# A nanobody against a Ferrimonas Gp4-like protein

The target is the DNA primase/helicase Gp4 N-terminal Bacteriophage T7-like domain-containing protein from Ferrimonas.

Target sequence: MRLQKIKAAANGNWCSIYAHLAIDVPKRGKQGPCPLCGGVDRFHYDDLEGRGTWHCRKCDGQQAGDGFSLVASYYGVSFNGSLELVARAIGMEE

Starting nanobody, numbered sequentially along the chain: EVQLVESGGGLVQAGGSLRLSCVASGIGASLNFMAWYRQPPGNERDWVATIRGDIIVYADSVKGRFTVSRDNAKNTLYLQMNSLEPEDTATYYCWDNSRKIWGQGTLVTVSS

Here is the predicted structure of the unmutated complex.
């Protein structure tokens, strides 16, 4: 199934995926500016279990999630849209 | 307040082309973070394309056939749709992501 293959290929690669998609995140484990709201020192990218996990204390909308959720929020797309963008970033188009 | 008005929809045969327009008006109107969505009959709204700053991203189903552009002087976002297929039949909406505002929609019907 394409979804499971994309999730598996993305796992552990979120730093590279974010860079490819022009989503600036702080170094893993560090606090810094939020790519969604622009707030200083309120965003944390901890990449739990290689899933690209993040948290922002001050976002009005979604405040936490995995890597797909950050991509979806950053580009204003659905979950399926985030799957397509991530697949493209890791070379799994089509 | 900001308003979005789509136009350019209509009936077209498969293989044809249409250009949709979305005019943004009102104080603070801006095209910096916009998207096109479509709602096929009886289905949920599906993402089509997003423009954020200078970056444009497309859904796989339309990549290579649809092109987004904008004219900031006219506050107008465009969707050029080529090689249309019956599966492209939907009401097309523009979306202002910064303001969380939808347009009224314009119907595109692609006949085989």
């Amino acid at each position: 199934m394409r979804l499971q293959k994309i999730k598996a290929a993305a796992n552990g690669n979120w730093c590279s995926i974010y860079a490819h998609l022009a989503i600036d995140v702080p170094k893993r484990g560090k606090q810094g500016p939020c790519p969604l709201c622009g707030g200083v020192d309120r965003f944390h990218y901890d990449d739990l279990e290689g899933r690209g996990t993040w948290h922002c204390r001050k976002c009005d909308g979604q405040q936490a999630g995995d890597g797909f959720s950050l991509v979806a929020s950053y580009y204003g797309v659905s979950f399926n849209g985030s799957l397509e963008l991530v697949a493209r970033a890791i070379g799994m188009e089509e | 307040e900001v308003q979005l008005v789509e136009s350019g929809g209509g009936l077209v045969q498969a293989g044809g082309s249409l250009r949709l327009s979305c005019v943004a008006s009102g104080i603070g109107a801006s095209l910096n973070f916009m998207a096109w969505y479509r709602q096929p009959p009886g289905n949920e709204r599906d993402w089509v394309a997003t423009i954020r700053g200078d970056i444009i991203v497309y859904a796989d189903s339309v990549k290579g056939r649809f092109t987004v552009s904008r004219d900031n002087a006219k506050n107008t976002l465009y969707l050029q749709m080529n090689s249309l297929e019956p599966e492209d039949t939907a009401t097309y909406y523009c979306w202002d992501n910064s303001r969380k505002i939808w347009g009224q929609g314009t119907l595109v019907t692609v006949s085989s």

Every structure here is predicted, and every binding outcome is inferred from those predictions rather than measured.

## The CDR1 and CDR2 loops

Trial 1 changes the nanobody's Phe33 to Tyr in CDR1, and the variant ranks worse than the parent, meaning the best design so far. The change adds a hydroxyl to the ring. Neither design docks convincingly, so contacts cannot explain the difference, and Phe33 stays.

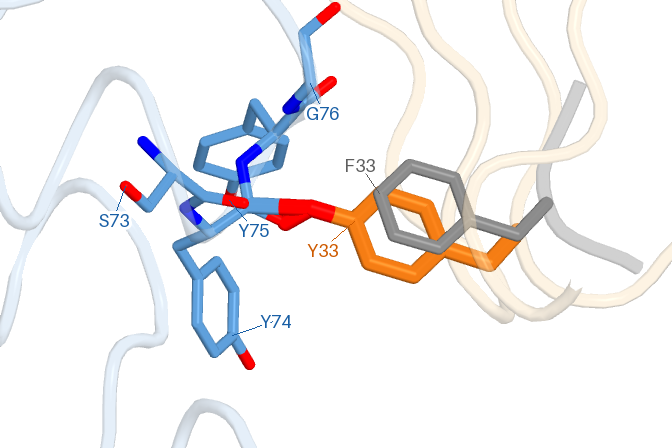
Phe33 to Tyr near target Ser73 to Gly76, with the old side chain in gray, the new one in orange and target residues in blue. In every panel, a dashed line is a polar contact in that particular model; the description keeps to bonds found in a majority of the models.

Trial 2, Arg52 to Met in CDR2, also ranks worse. Methionine keeps a long, flexible side chain but gives up the positive charge and hydrogen-bond donors. With both poses uncertain, the loss cannot be traced to a contact. Arg52 is kept.

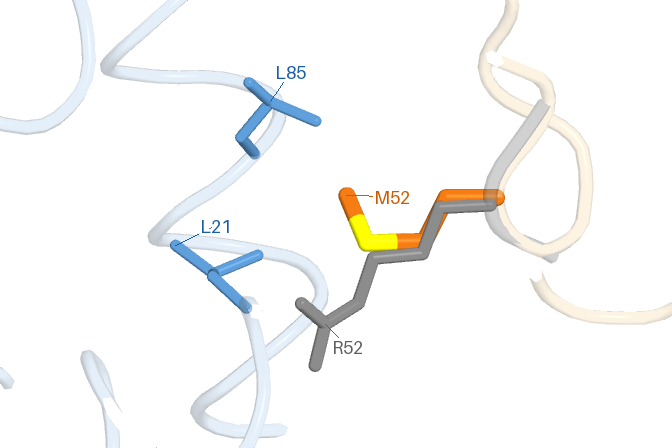
Arg52 to Met with target Leu21 and Leu85, the old binder laid onto the new pose.

In trial 3, Val57 to Leu in CDR2 is expected to enhance affinity greatly. A credible pose now appears, with Leu57 resting against target Tyr75 and Leu85. Leucine reaches one carbon farther than valine, which probably lets it settle onto this hydrophobic pair. This variant becomes the parent.

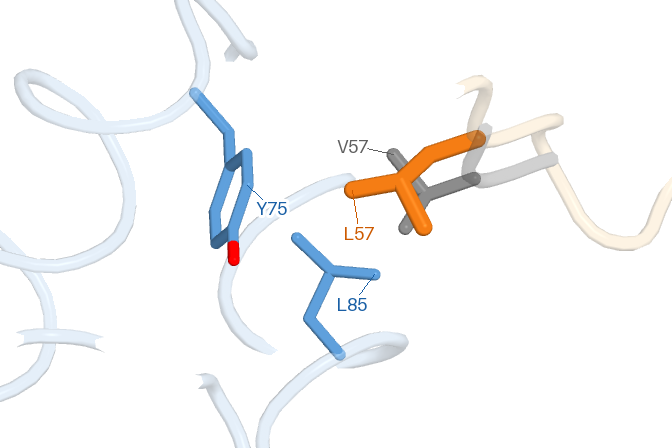
Val57 to Leu beside target Tyr75 and Leu85.

Trial 4 changes Thr50 to Trp in CDR2 and ranks far worse. In the parent, Thr50 forms a hydrogen bond with the backbone of target Tyr75. With tryptophan, the model can no longer place the nanobody reliably. A residue this close to the target's main chain probably has no room for an indole, so Thr50 stays.

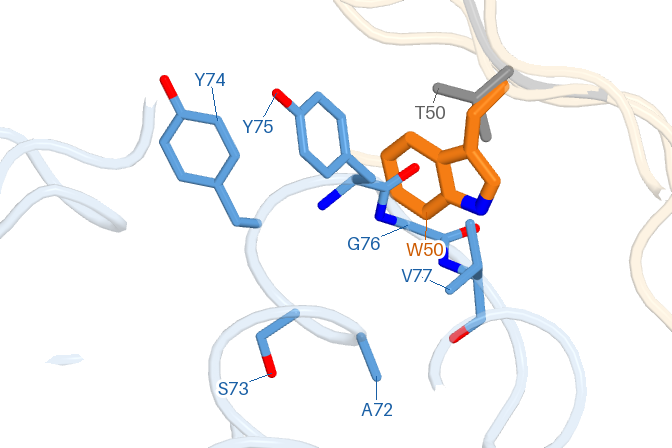
Thr50 to Trp near target Ala72 to Val77, the variant laid onto the earlier design's pose.

With trial 5, Ile55 to Thr in CDR2, the design ranks better. Isoleucine lies against target Tyr75, whereas threonine only grazes it, so the gain does not come from more contact here. A smaller, more polar side chain may be more comfortable at the edge of the interface. Thr55 joins Leu57 in the parent.

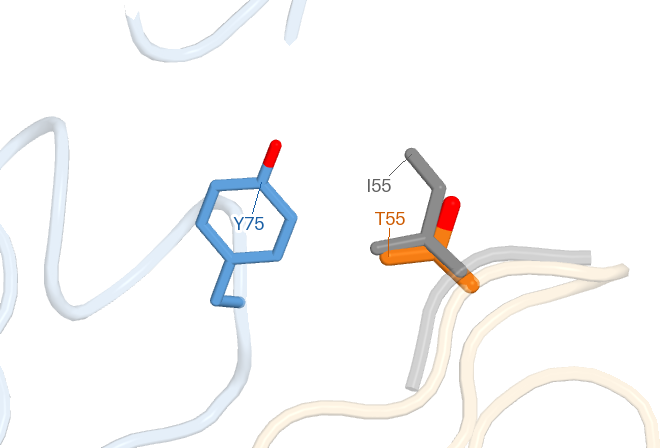
Ile55 to Thr beside target Tyr75.

## Around target Gly76

Trial 6, Ala35 to Gln in CDR1, is expected to reduce affinity sharply. Ala35 sits just within reach of target Gly76, in the loop that follows the helix carrying Tyr75. With glutamine, no dependable pose remains. The light contact may reflect a snug space that a longer side chain overfills. Ala35 is retained.

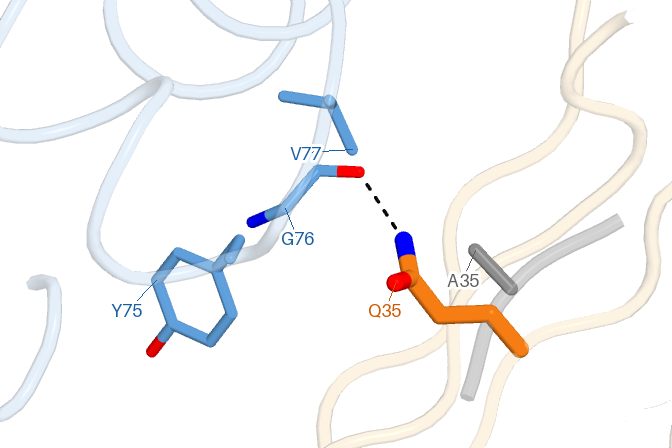
Ala35 to Gln near target Tyr75, Gly76 and Val77.

Changing Asn97 to Ser in CDR3, in trial 7, makes the design rank far worse. Asn97 only brushes target Ser73 and Gly76, yet the serine variant has no reliable placement. Serine is also polar, but it may be too short to reach the target's backbone as an amide can. The parent keeps Asn97.

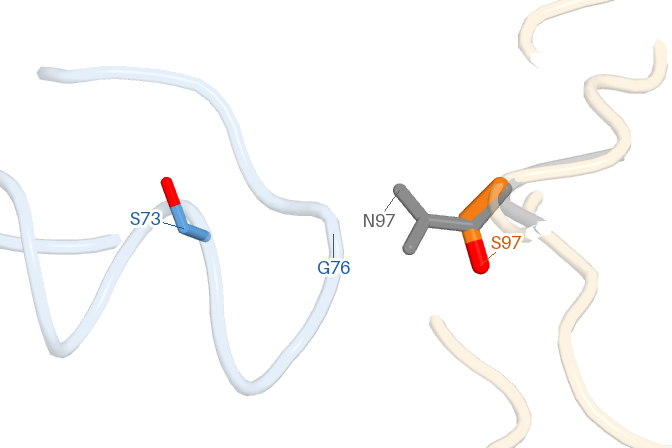
Asn97 to Ser near target Ser73 and Gly76, the variant laid onto the earlier design's pose.

Trial 8 tries Phe33 to Tyr on the current parent, and it ranks far worse. Phe33 lies across target Tyr74, Tyr75 and Gly76, while Tyr33 holds no lasting contact. The hydrogen bond from framework Asp46 to target Asn80 also disappears. The added hydroxyl may not fit, shifting the nanobody enough to disturb a distant contact. The change is dropped.

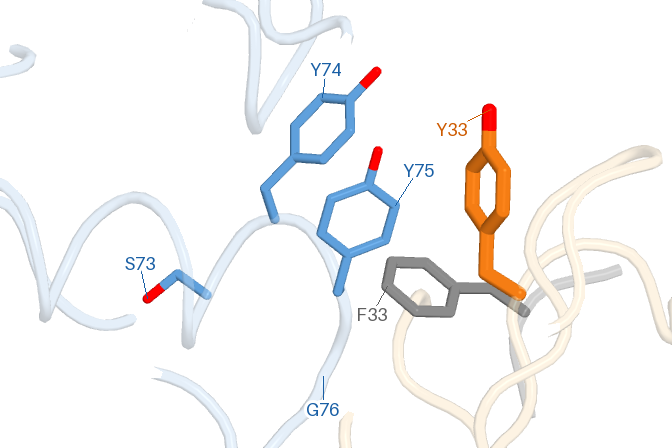
Phe33 to Tyr near target Ser73, Tyr74, Tyr75 and Gly76.

## The two target helices

In trial 9, Ala59 to Tyr in CDR2 ranks far worse. Ala59 lightly meets target Glu84 and Arg88, on the helix after the Gly76 loop. Tyrosine presses against target Asn80 and Glu84, but the backbone of the nanobody's Asp60 loses its hydrogen bond to Glu84. The ring plausibly wedges the partners apart, costing more than its packing earns. Ala59 stays.

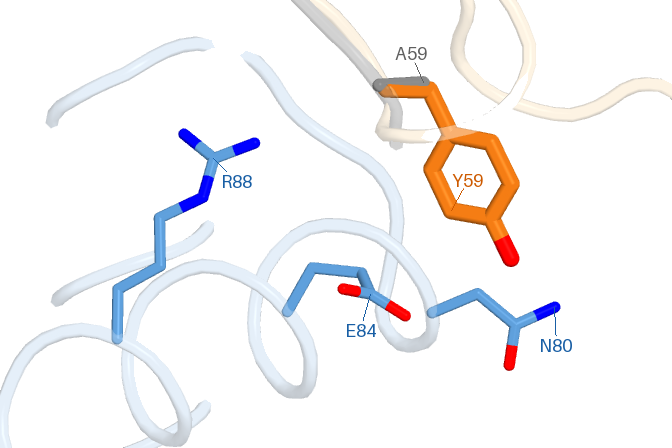
Ala59 to Tyr with target Asn80, Glu84 and Arg88.

Trial 10 returns to Thr50 to Trp, now with Thr55 present, and is expected to reduce affinity greatly. As before, threonine's hydrogen bond to the target Tyr75 backbone gives way to an uncertain pose. The smaller residue at position 55 apparently makes no room for the indole, and Thr50 remains.

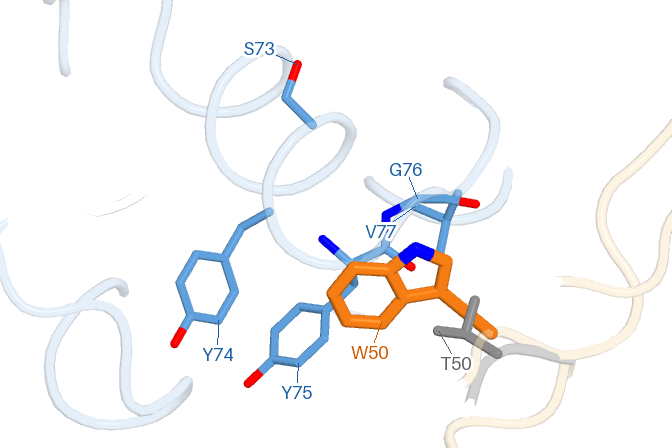
Thr50 to Trp near target Ser73 to Val77, the variant laid onto the earlier design's pose.

Trial 11 changes Phe33 to Asn and ranks better. The ring's packing against target Tyr74, Tyr75 and Gly76 shrinks to a slight touch on Tyr74, but other nanobody residues gain. Tyr37 now rests on target Gly76, Thr50 rests on Tyr75, and Asn97 hydrogen-bonds to the Ser73 backbone. A compact polar residue seems to let its neighbors seat more closely. The parent now carries Asn33, Thr55 and Leu57.

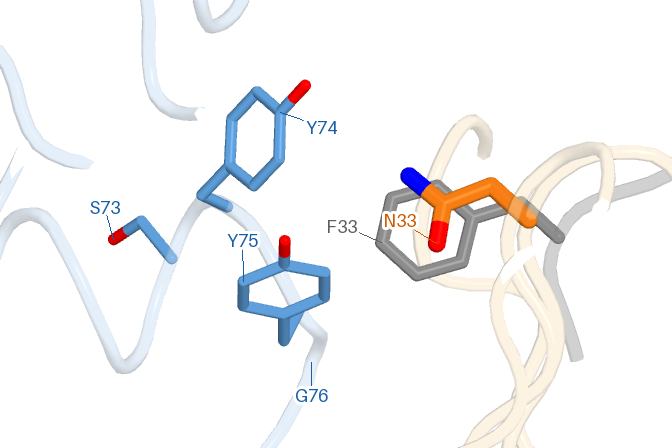
Phe33 to Asn near target Ser73, Tyr74, Tyr75 and Gly76.

## The flanks of CDR3 and CDR1

Trial 12, Lys100 to Tyr in CDR3, ranks about level with the parent. Lysine skims target Ser73, whereas tyrosine lies against the target's Asp60 and Gly61. The new packing brings no net benefit, perhaps because this patch is peripheral and polar. Lys100 is kept.

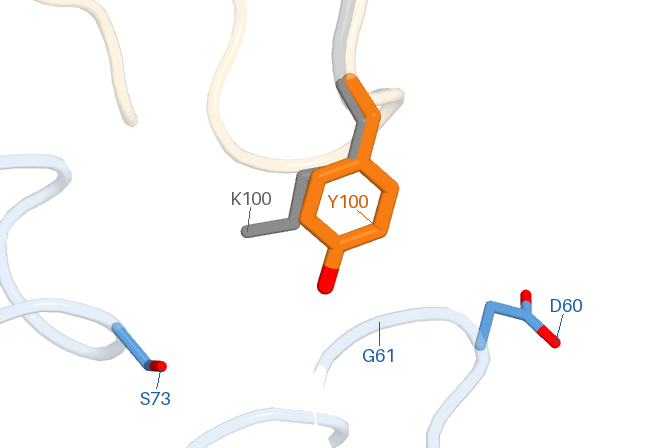
Lys100 to Tyr with target Asp60, Gly61 and Ser73.

In trial 13, Ser30 to Asn in CDR1 leaves predicted affinity essentially unchanged. Neither residue keeps a contact with the target, and exchanging small polar side chains away from the interface would be expected to matter little. Ser30 stays.

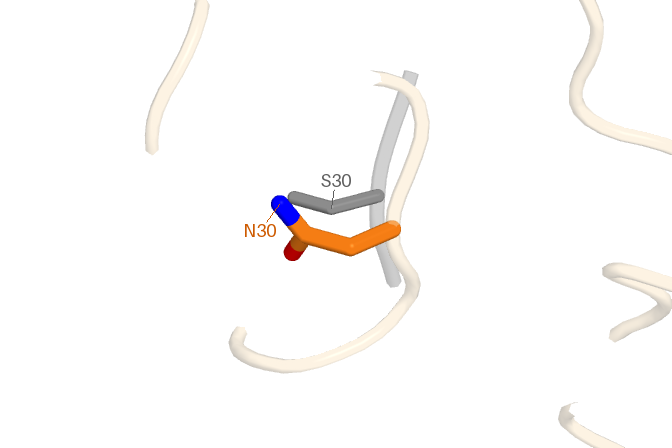
Ser30 to Asn, with no target residue close enough to be drawn.

## The Tyr74 to Gly76 surface

Trial 14 changes Arg52 to Trp and ranks far worse. Arg52 hydrogen-bonds to both the backbone and side chain of target Tyr74, and lies against Tyr74 and Tyr75. With tryptophan, the pose becomes unreliable. An indole offers packing surface, but probably cannot reproduce arginine's flexible reach and spread of donors. Arg52 remains.

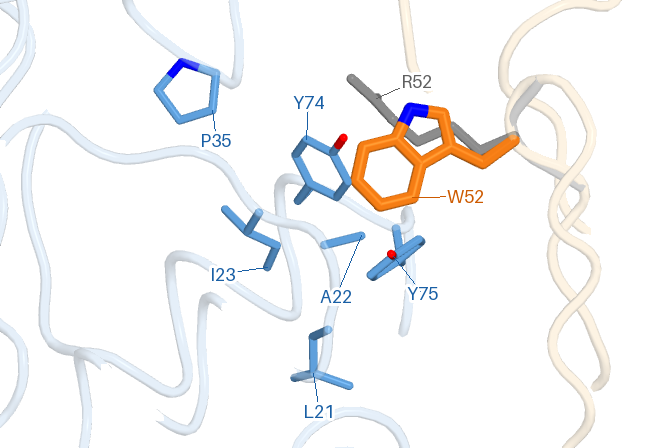
Arg52 to Trp with target Leu21, Ala22, Ile23, Pro35, Tyr74 and Tyr75, the variant laid onto the earlier design's pose.

Asn33 to Val, in trial 15, is expected to reduce affinity considerably. Valine grazes target Tyr75 as well as Tyr74, but Tyr37 comes off target Gly76. Asp46 loses its hydrogen bond to target Ser78, and Asn97 loses its bond to the Tyr74 backbone. Small size alone is therefore not enough, and asparagine's polarity or shape probably matters too. Asn33 is retained.

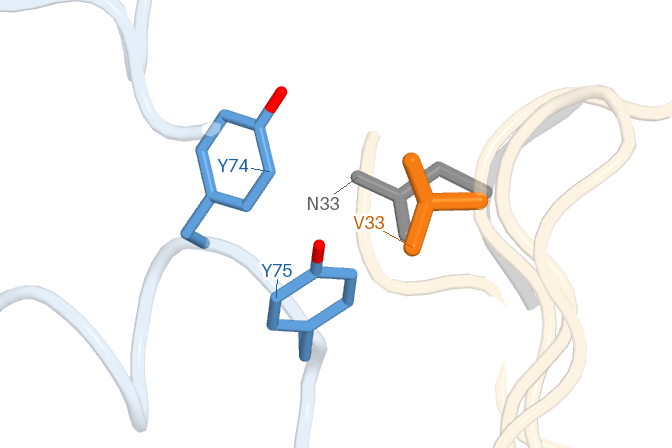
Asn33 to Val beside target Tyr74 and Tyr75.

Trial 16, Trp95 to Asp in CDR3, ranks far worse. Trp95 has only a glancing contact with target Gly76, which does not explain why the variant fails to dock convincingly. The indole may support nearby nanobody residues, or a negative charge may be costly in this sheltered spot. Trp95 stays.

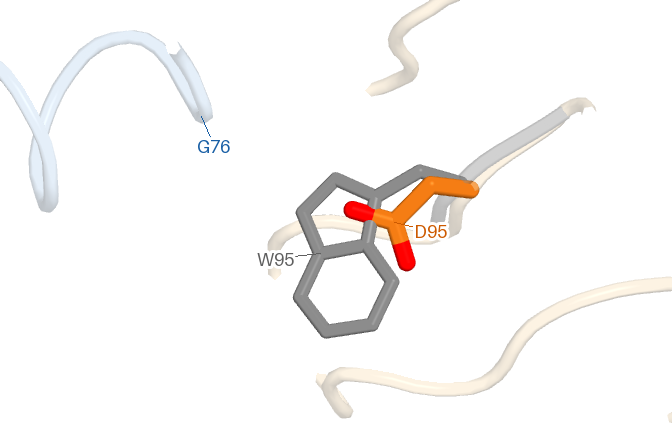
Trp95 to Asp near target Gly76, the variant laid onto the earlier design's pose.

Trial 17 changes Arg52 to Ser, which is expected to reduce affinity greatly. The hydrogen bonds to target Tyr74 and the packing against both tyrosines give way to an unsettled pose. Methionine, tryptophan and serine all do worse here, suggesting that the site needs length and hydrogen bonding together. Arg52 is kept.

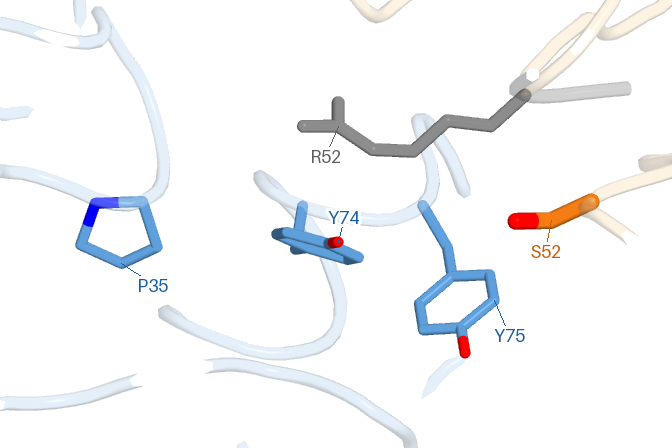
Arg52 to Ser with target Pro35, Tyr74 and Tyr75.

In trial 18, Ala35 to Asn ranks far worse. Where alanine just reaches target Gly76, asparagine rests against it and hydrogen-bonds to the Tyr75 backbone. Framework Trp47 also gains contact with target Leu85, but Asp46 loses its bond to target Ser78. The contacts do not fully explain so large a drop. As with glutamine, extra bulk may disturb the fit, and Ala35 stays.

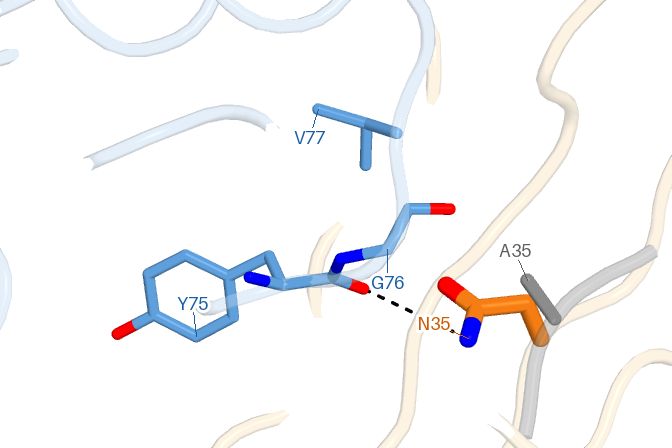
Ala35 to Asn near target Tyr75, Gly76 and Val77.

## Beside target Glu84 and Arg88

Trial 19, Ala59 to Asp, ranks far worse. Alanine's light contacts with target Glu84 and Arg88 vanish, and no salt bridge replaces them. Asn33 gains a hydrogen bond to the target Tyr74 backbone, but Tyr37 loses its packing on Gly76 and Val77 and its bond to the Ser78 backbone. Repulsion from Glu84 may shift the pose. Together with the tyrosine result, this suggests a site suited to a small, uncharged residue, and Ala59 remains.

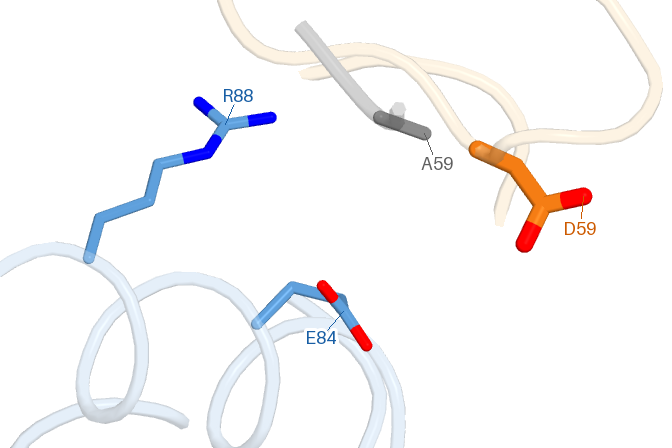
Ala59 to Asp with target Glu84 and Arg88.

## The whole interface

The best design is the one from trial 11, which combines Val57 to Leu, Ile55 to Thr and Phe33 to Asn. It ranks far better than the starting nanobody, and its interface is predicted with confidence.

Final sequence: EVQLVESGGGLVQAGGSLRLSCVASGIGASLNNMAWYRQPPGNERDWVATIRGDTILYADSVKGRFTVSRDNAKNTLYLQMNSLEPEDTATYYCWDNSRKIWGQGTLVTVSS

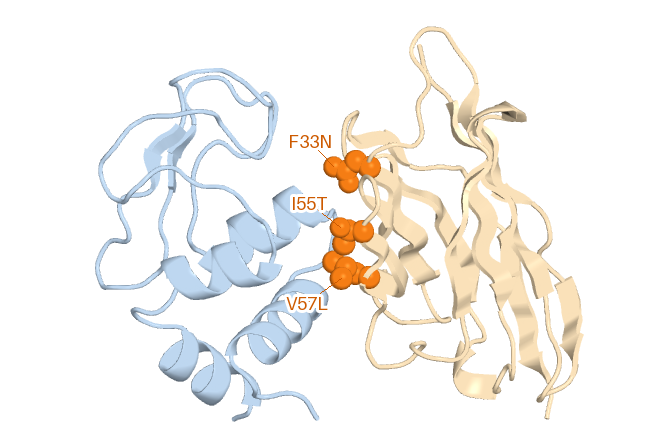
The final complex, with the target in pale blue, the nanobody in pale orange and the side chains that differ from the start as orange spheres.

The predictions favor a binder that covers the target's exposed tyrosines and hydrogen-bonds to the backbone from Ser73 to Ser78. Position 57 favors leucine's hydrophobic reach toward target Tyr75 and Leu85. Position 52 favors arginine's long, hydrogen-bonding side chain at Tyr74. Compact polar residues serve the backbone, with Thr50 bonding to target Tyr75 and Asn97 to Ser73 and Tyr74.

The framework also carries much of the modelled interface, although no trial changes these residues. Tyr37 lies on the target's Gly76 loop and bonds to its backbone, Asp46 bonds to target Ser78 and Asn80, and Trp47 covers target Val77 and Gly81. The nanobody's Asp60 forms a salt bridge with target Arg88 and a backbone bond to Glu84, while the backbone of Tyr58 in CDR2 bonds to Arg88. Like charges remain close, with Asp60 near target Glu84 and Lys63 near target Arg88.

Around these anchors, the predictions favor asparagine at 33, threonine at 55, alanine at 35 and 59, and keeping Trp95, while the changes tried at 30 and 100 make little difference. They disfavor added bulk at 35, 50 and 59, aromatic rings or valine at 33, aspartate at 59 or 95, and shortening Asn97. Above all, they disfavor gaining a local contact at the expense of the hydrogen bonds that hold the rest of the nanobody in place.